The target is HypA from the FCB group of bacteria, a maturation factor that helps deliver nickel to hydrogenases. The site takes in an exposed strand edge, the helix beside it and several nearby loops. The starting design is a 63-residue minibinder that pairs its backbone with that strand and rests a helix against the loops.

Target sequence: MHELAIAQSIIEIAEKEAKNHNSSTIKKIKVQIGEFSGVVKEALEFSFEIAKNGTPAENAQLEIEIVKFKAICKTCNFTLEKIDDFNLFCPNCENVLEIISGREMRIEYIEIE

Starting binder: RRIPLNLEWTPEFIIEKVNGKYRVEAFLRRPDGSLTLVAVGENLTKKEVFENVMEAPKHIFAQ

A model of the two together, with the target as the first chain:
């Protein structure tokens, strides 16, 4: 259910942009999904195949890039690629970590005819 | 032909410490670049901050 609604939104956005560029055919939609976004890649792929029927994206390829988690402590100036103990605070200074990547839900580009 | 969009629709968060606990504000960025506050979590522990920020905001948005 969650991934179906996301797939529908992706298609709606792509359709609007294709119309803005005078196209009725979408060939590809590229998305970036953070590993901590809560979205399951395979479920989104399945949902996309269902949602695209009867739309300008009916023959479109969905390409999904999974973006790895990365955070930085600006005080200590180091990066973390994993969060231990389910904590968003620097293990050295306890300041809140700045998340650099890993929560994305982004449409990078579409390809149209 | 390729049309770059770079459109993101996940919430953005502001986290602050208040009275020894944490407050998390969740915003949605609108197409014009403005932010709309859509949820607030208060009196959170560090673990609850993680849960609301990293595990989808079900503790903030699930009302």
């Amino acid at each position: 259910m969650h991934e179906l609604a996301i797939a529908q939104s992706i298609i709606e956005i792509a359709e609007k942009e294709a119309k803005n560029h005078n196209s009725s055919t979408i060939k590809k939609i590229k998305v970036q999904i953070g590993e901590f976004s809560g979205v399951v890649k395979e479920a989104l792929e399945f949902s996309f195949e269902i949602a695209k029927n009867g739309t300008p994206a009916e023959n479109a390829q969905l390409e999904i890039e999974i973006v790895k988690f990365k955070a930085i402590c600006k005080t200590c100036n180091f990066t973390l690629e994993k969060i231990d103990d389910f904590n968003l605070f620097c293990p050295n200074c306890e300041n809140v970590l700045e998340i650099i990547s890993g929560r994305e839900m982004r449409i990078e580009y579409i390809e149209i005819e | 032909r390729r049309i770059p969009l770079n459109l993101e629709w996940t919430p953005e968060f502001i986290i602050e410490k208040v009275n020894g606990k944490y407050r998390v504000e969740a915003f949605l960025r609108r197409p014009d670049g403005s932010l709309t506050l859509v949820a607030v979590g208060e009196n959170l522990t560090k673990k609850e901050v993680f849960e609301n920020v990293m595990e989808a905001p079900k503790h903030i948005f699930a009302q």

All structures and binding effects here come from computation, not from measurement. Each round makes one mutation in the working design, the best binder so far, and compares the two.

Binder Ile3, in the first strand, packs against the target's His21, Ile110 and Ile112. Could Ile3Val cost the binder some of its grip?

Result: No, the predicted grip stays about as before, and Ile3 is kept. Valine loses Ile110 but retains the other contacts and the backbone pairing, which seems to be enough.

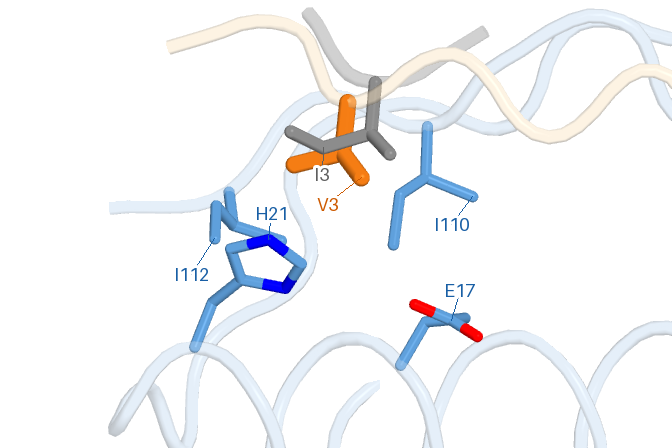
Ile3Val near target His21, Ile110 and Ile112, with the old side chain in gray, the new one in orange and target residues in blue. Each close-up shows one of several predicted models, with close polar atoms joined by dashes; the discussion ignores those that don't recur across predictions.

Next along, the binder's Pro4 only grazes target Glu108 and Tyr109. Does Pro4Leu help or hurt?

Result: Neither, in the prediction, so proline stays. Leucine settles against Glu108, but a greasy side chain probably gains little from a charged neighbor.

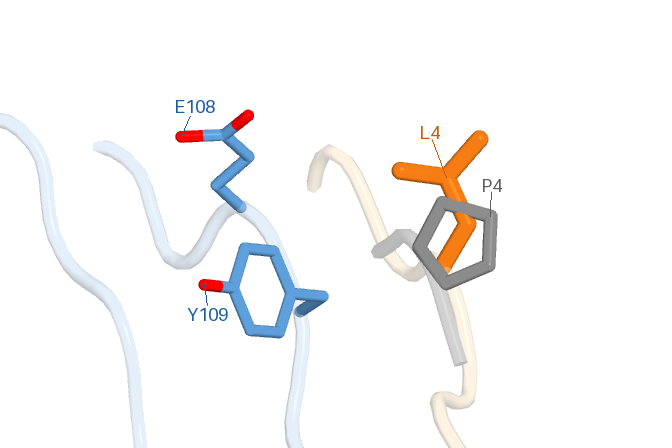
Pro4Leu beside target Glu108 and Tyr109.

Binder Leu5, in a short loop, touches target Glu17 and Ile107 and pairs its backbone with Glu108. Is binding stronger or weaker with Leu5Val?

Result: Stronger, as modelled, and Val5 joins the working design. It leaves Glu17 and packs on Ile107, Tyr109 and Ile110, with the backbone bond intact. Valine favors extended backbones, and its more hydrophobic contacts may also help.

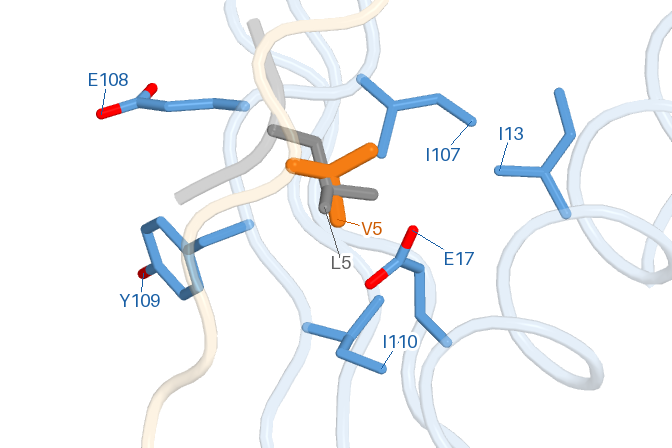
Leu5Val among target Glu17, Ile107, Tyr109 and Ile110.

On the binder's helix, Phe50 lies against target Phe86 and Leu88. What is the impact of Phe50Met on binding strength?

Result: Predicted strength decreases, so Phe50 remains. Methionine reaches the same residues and Asn87 too, and binder Trp9 picks up target Arg106, but contacts with target Arg103, Glu104 and Met105 disappear elsewhere. The rigid ring may hold the binder in a position that a flexible chain cannot.

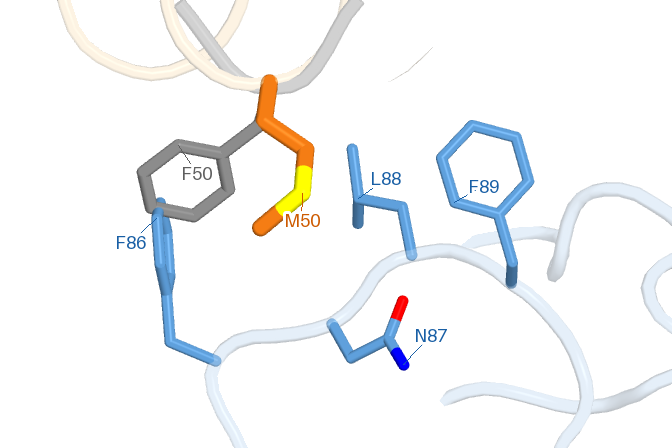
Phe50Met near target Phe86, Asn87 and Leu88, with the old binder laid onto the new pose.

One helical turn on, binder Val53 also packs on target Leu88. Could Val53Ser weaken the binder's hold?

Result: Yes, the computed hold loosens, and valine is retained. The variant has no reliable pose to inspect, but a small, polar serine would plausibly cover this hydrophobic spot poorly.

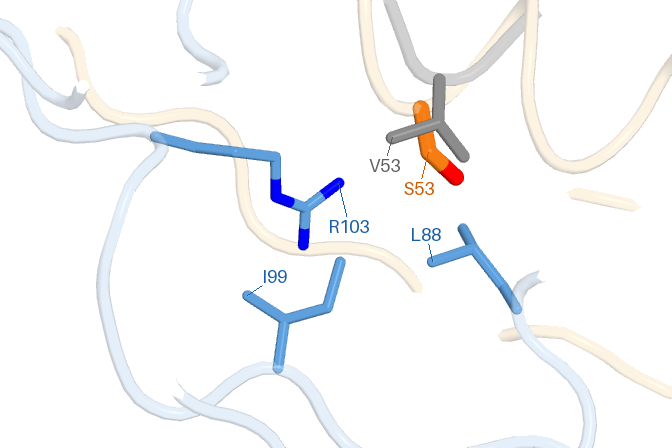
Val53Ser with target Leu88, Ile99 and Arg103.

Back at binder Ile3, which sits on target His21, Ile110 and Ile112, does Ile3Met help or hurt?

Result: Neither; predicted binding is similar and isoleucine stays. Methionine keeps the same partners, while binder Phe50 picks up target Asn87. Taken with valine, this suggests that position 3 accepts various hydrophobic shapes.

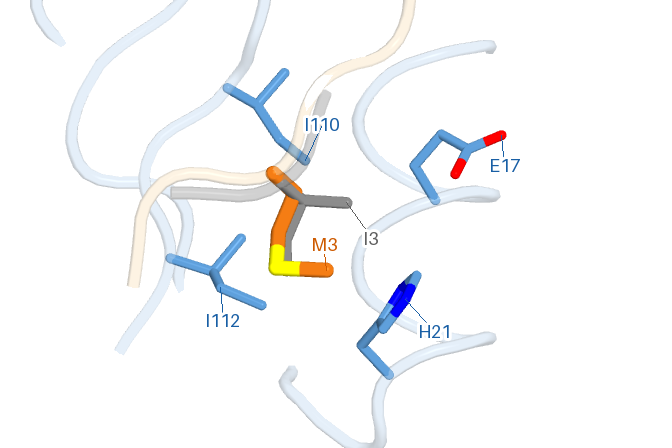
Ile3Met against target His21, Ile110 and Ile112.

The binder's Arg1 hydrogen-bonds to the backbone of target His21, and both packs and pairs with Ile112. Which word fits binding with Arg1Glu, stronger or weaker?

Result: Neither; the two are computed to be about equal, and Arg1 is kept. Only the backbone bond to Ile112 survives, so this terminal side chain appears to contribute little.

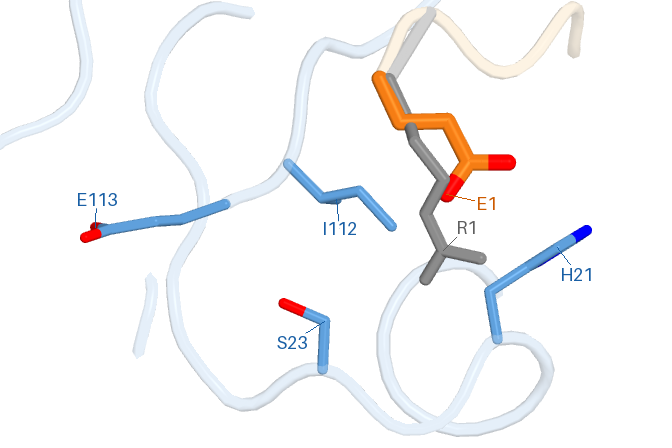
Arg1Glu near target His21, Ile112 and Glu113.

In the binder's second strand, Ile15 rests on target Val96. How does Ile15Thr affect binding strength?

Result: Binding strength is predicted to decrease, and Ile15 stays. The modelled complex is too uncertain to read contacts from. Threonine is branched like isoleucine but shorter and more polar, which probably suits Val96 less well.

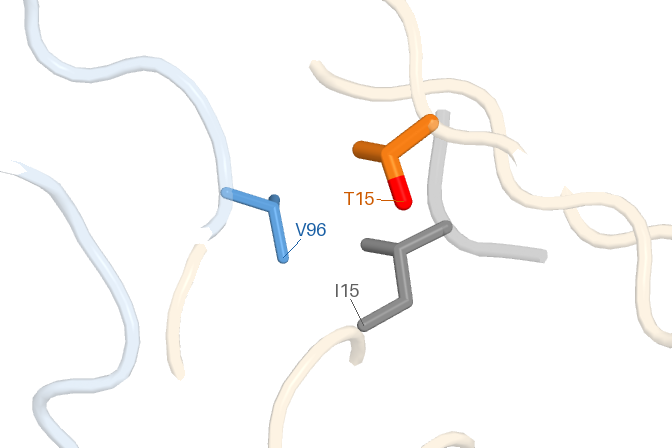
Ile15Thr next to target Val96.

Binder Trp9 spans target Ile10 and Ile13 on the helix and Met105 and Ile107 on the strand. Could Trp9Val cost some grip?

Result: Yes, the modelled grip loosens, so tryptophan remains. Valine keeps the strand contacts, including the backbone bond to Met105, but no longer reaches the helix, and other contacts rearrange. This hydrophobic groove seems to need a large side chain.

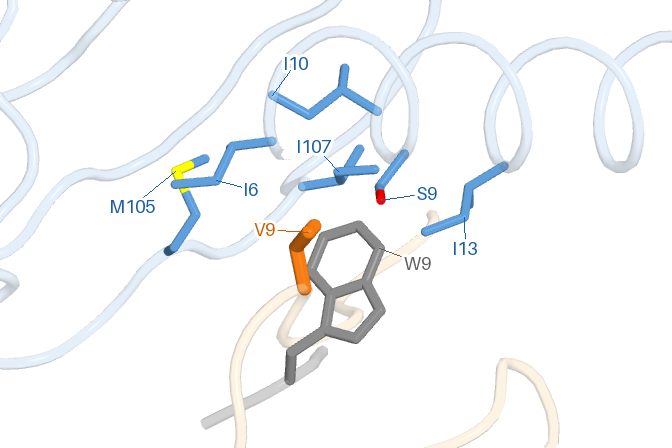
Trp9Val among target Ile10, Ile13, Met105 and Ile107.

Lys47, on the binder's helix, leans on target Phe86. Does Lys47Met help or hurt?

Result: Neither, by the prediction, and lysine is retained. Methionine touches Phe86 as well, suggesting that the contact relies on the nonpolar stretch of the side chain and has little use for the charge.

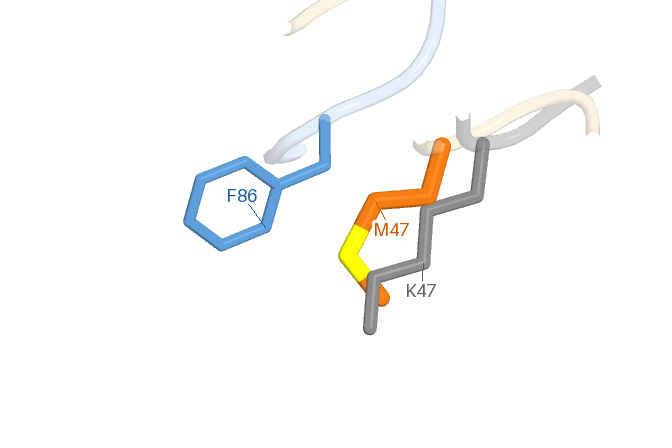
Lys47Met beside target Phe86.

Pro11, in the binder's second strand, makes only glancing contact with target Arg103. Is binding stronger or weaker with Pro11Asn?

Result: Much stronger in the prediction, and Asn11 is carried forward. Asparagine packs against Arg103 and hydrogen-bonds to it. Nearby, binder Glu8 meets target Glu104 despite their like charges, and Thr10 gives up its contacts with target Arg103 and Met105. The new polar contact probably helps, as may removing proline, which lacks a backbone NH and fits strands poorly.

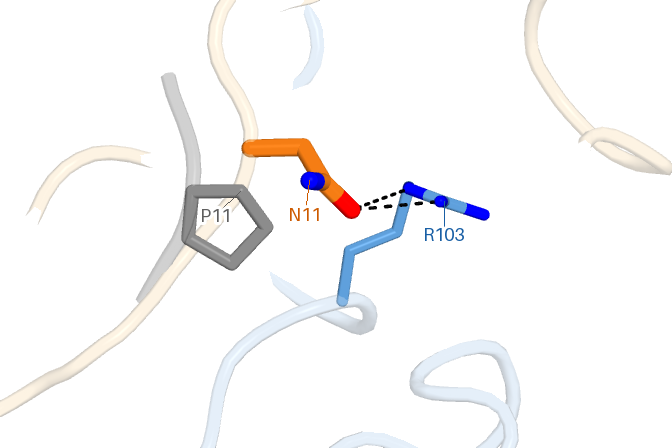
Pro11Asn next to target Arg103.

Pro57, in the binder's helix, has no consistent contact with the target. What does Pro57Val do to binding strength?

Result: Predicted strength increases greatly, and Val57 enters the working design. Valine packs on target Phe36. Binder Asn11 trades its earlier Arg103 hydrogen bond for backbone pairing with that residue and a bond to the Phe36 backbone. Binder Glu8 gains a salt bridge to target Arg106, while contacts with target Ile83 and between binder Phe13 and Arg103 drop away. Losing proline may let the helix sit better, adding to the benefit of the new hydrophobic contact.

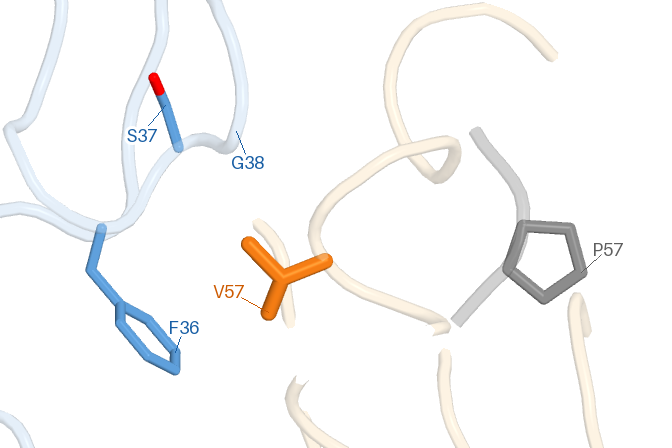
Pro57Val near target Phe36, Ser37 and Gly38, with the old binder laid onto the new pose.

With binder Val57 now resting on target Phe36, could Val57Leu loosen the grip?

Result: No, the computed grip is about the same, so valine stays. Leucine extends to Ser37 and Gly38, but binder Met54 loses touch with Phe36, and the changes may cancel.

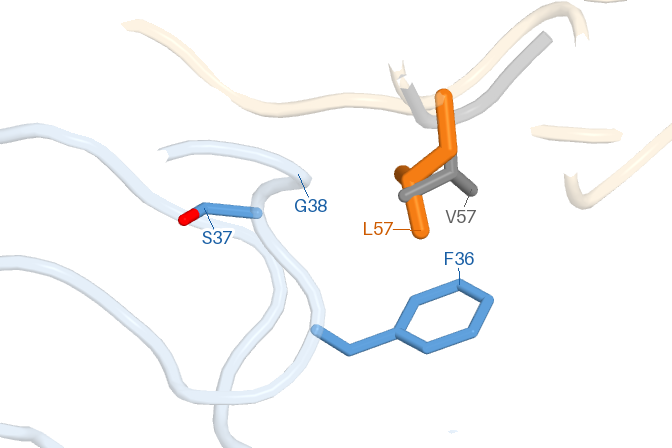
Val57Leu against target Phe36, Ser37 and Gly38.

The binder's helical Lys46 packs on target Phe89 and forms a salt bridge with Glu94. Does Lys46Arg help or hurt?

Result: Neither, as modelled, and Lys46 is kept. Arginine touches both residues without forming the salt bridge, hinting that this ion pair is not essential.

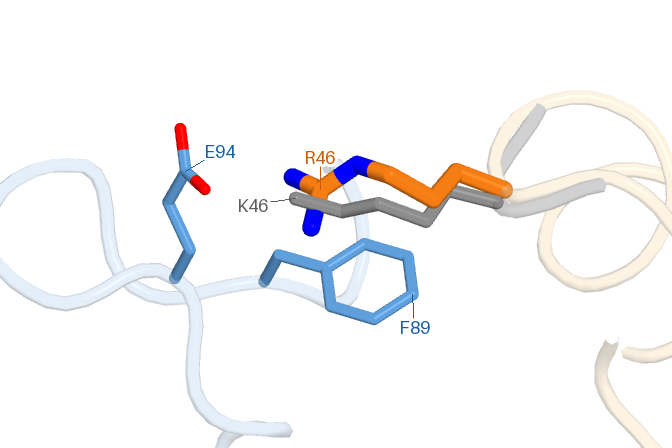
Lys46Arg with target Phe89 and Glu94.

Binder Arg2 packs on target Tyr109 and Glu111, with a hydrogen bond to the former and a salt bridge to the latter, but it also sits near the target's positive Lys28. Is binding stronger or weaker with Arg2Met?

Result: Neither; predicted binding is about equal, and arginine remains. Methionine keeps only the Tyr109 packing, while far away binder Phe61 meets target Ile6. Relief from the Lys28 repulsion may offset the lost polar bonds.

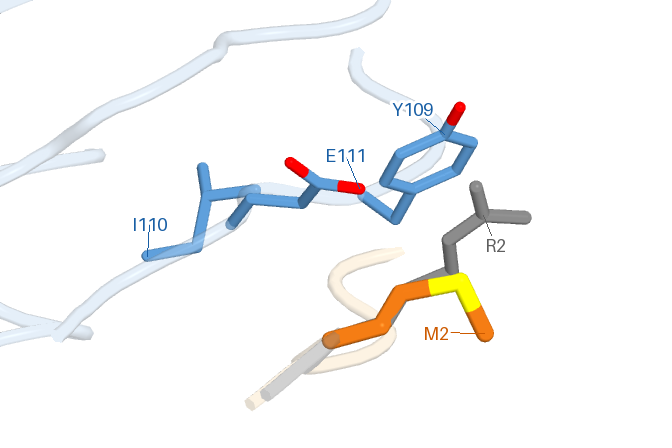
Arg2Met near target Tyr109 and Glu111.

In the second strand, binder Glu8 packs on target Glu104 and Arg106 and forms a salt bridge with the arginine. What is the impact of Glu8Met?

Result: Computed binding strength is essentially unaffected, so Glu8 stays. Methionine preserves the packing without the salt bridge. A charge between one acidic and one basic neighbor may bring little net benefit.

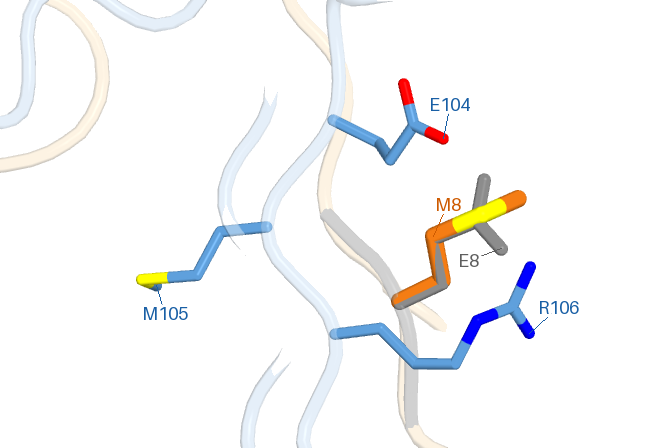
Glu8Met beside target Glu104 and Arg106.

Binder Arg2 still bonds to target Tyr109 and Glu111, close to Lys28. Could Arg2Tyr cost the binder some of its hold?

Result: No, the predicted hold is much as before, and Arg2 is retained. Tyrosine packs only on Tyr109, and the salt bridge from binder Glu8 to target Arg106 also lapses. As with methionine, the Tyr109 contact seems sufficient here.

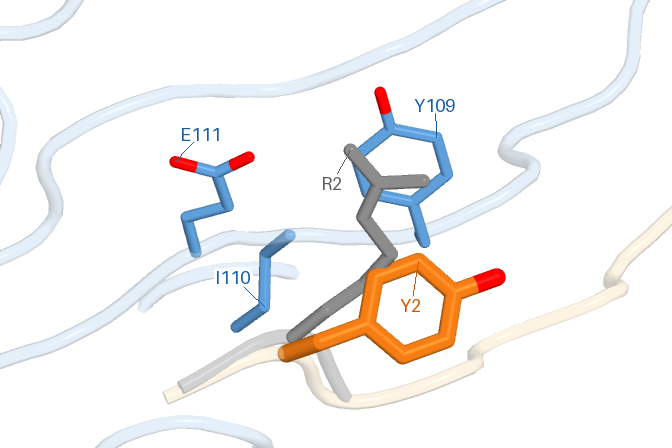
Arg2Tyr near target Tyr109 and Glu111.

The best design overall carries Leu5Val, Pro11Asn and Pro57Val. It is predicted to bind far better than the starting design, with a confidently modelled interface.

Final binder: RRIPVNLEWTNEFIIEKVNGKYRVEAFLRRPDGSLTLVAVGENLTKKEVFENVMEAVKHIFAQ

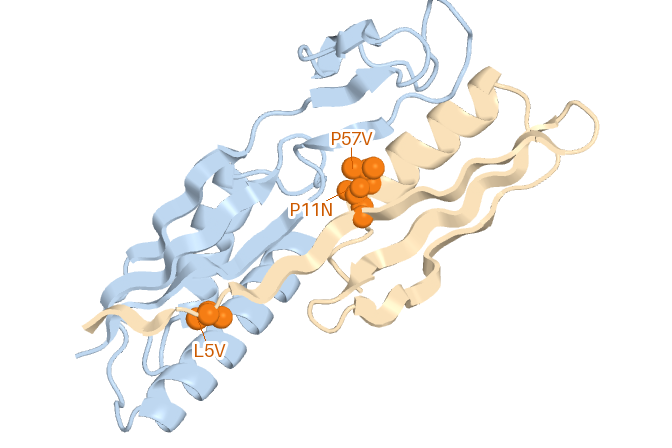
The whole final complex, with the target in pale blue, the binder in pale orange and side chains that differ from the start as orange spheres.

So what does HypA want from a binder? The predictions favor backbone pairing along the target's exposed edge from Arg103 to Ile112, supported by hydrophobic side chains. On the binder, that means a compact valine at position 5 against target Ile107 and Tyr109, a large aromatic at 9 between the target's helix and strand, and a hydrogen-bonding residue such as asparagine at 11, by Arg103. Against the target's loops, they favor binder Ile15 on Val96, Phe50 on Phe86 and Leu88, a nonpolar residue at 53, and valine or leucine at 57 on Phe36.

The predictions argue against proline at binder positions 11 and 57, small polar side chains at 15 and 53, shrinking Trp9 to valine, and exchanging the Phe50 ring for methionine. Positions 1 to 4, 8, 46 and 47 tolerate the substitutions tried, and none of the salt bridges tested appears essential on its own.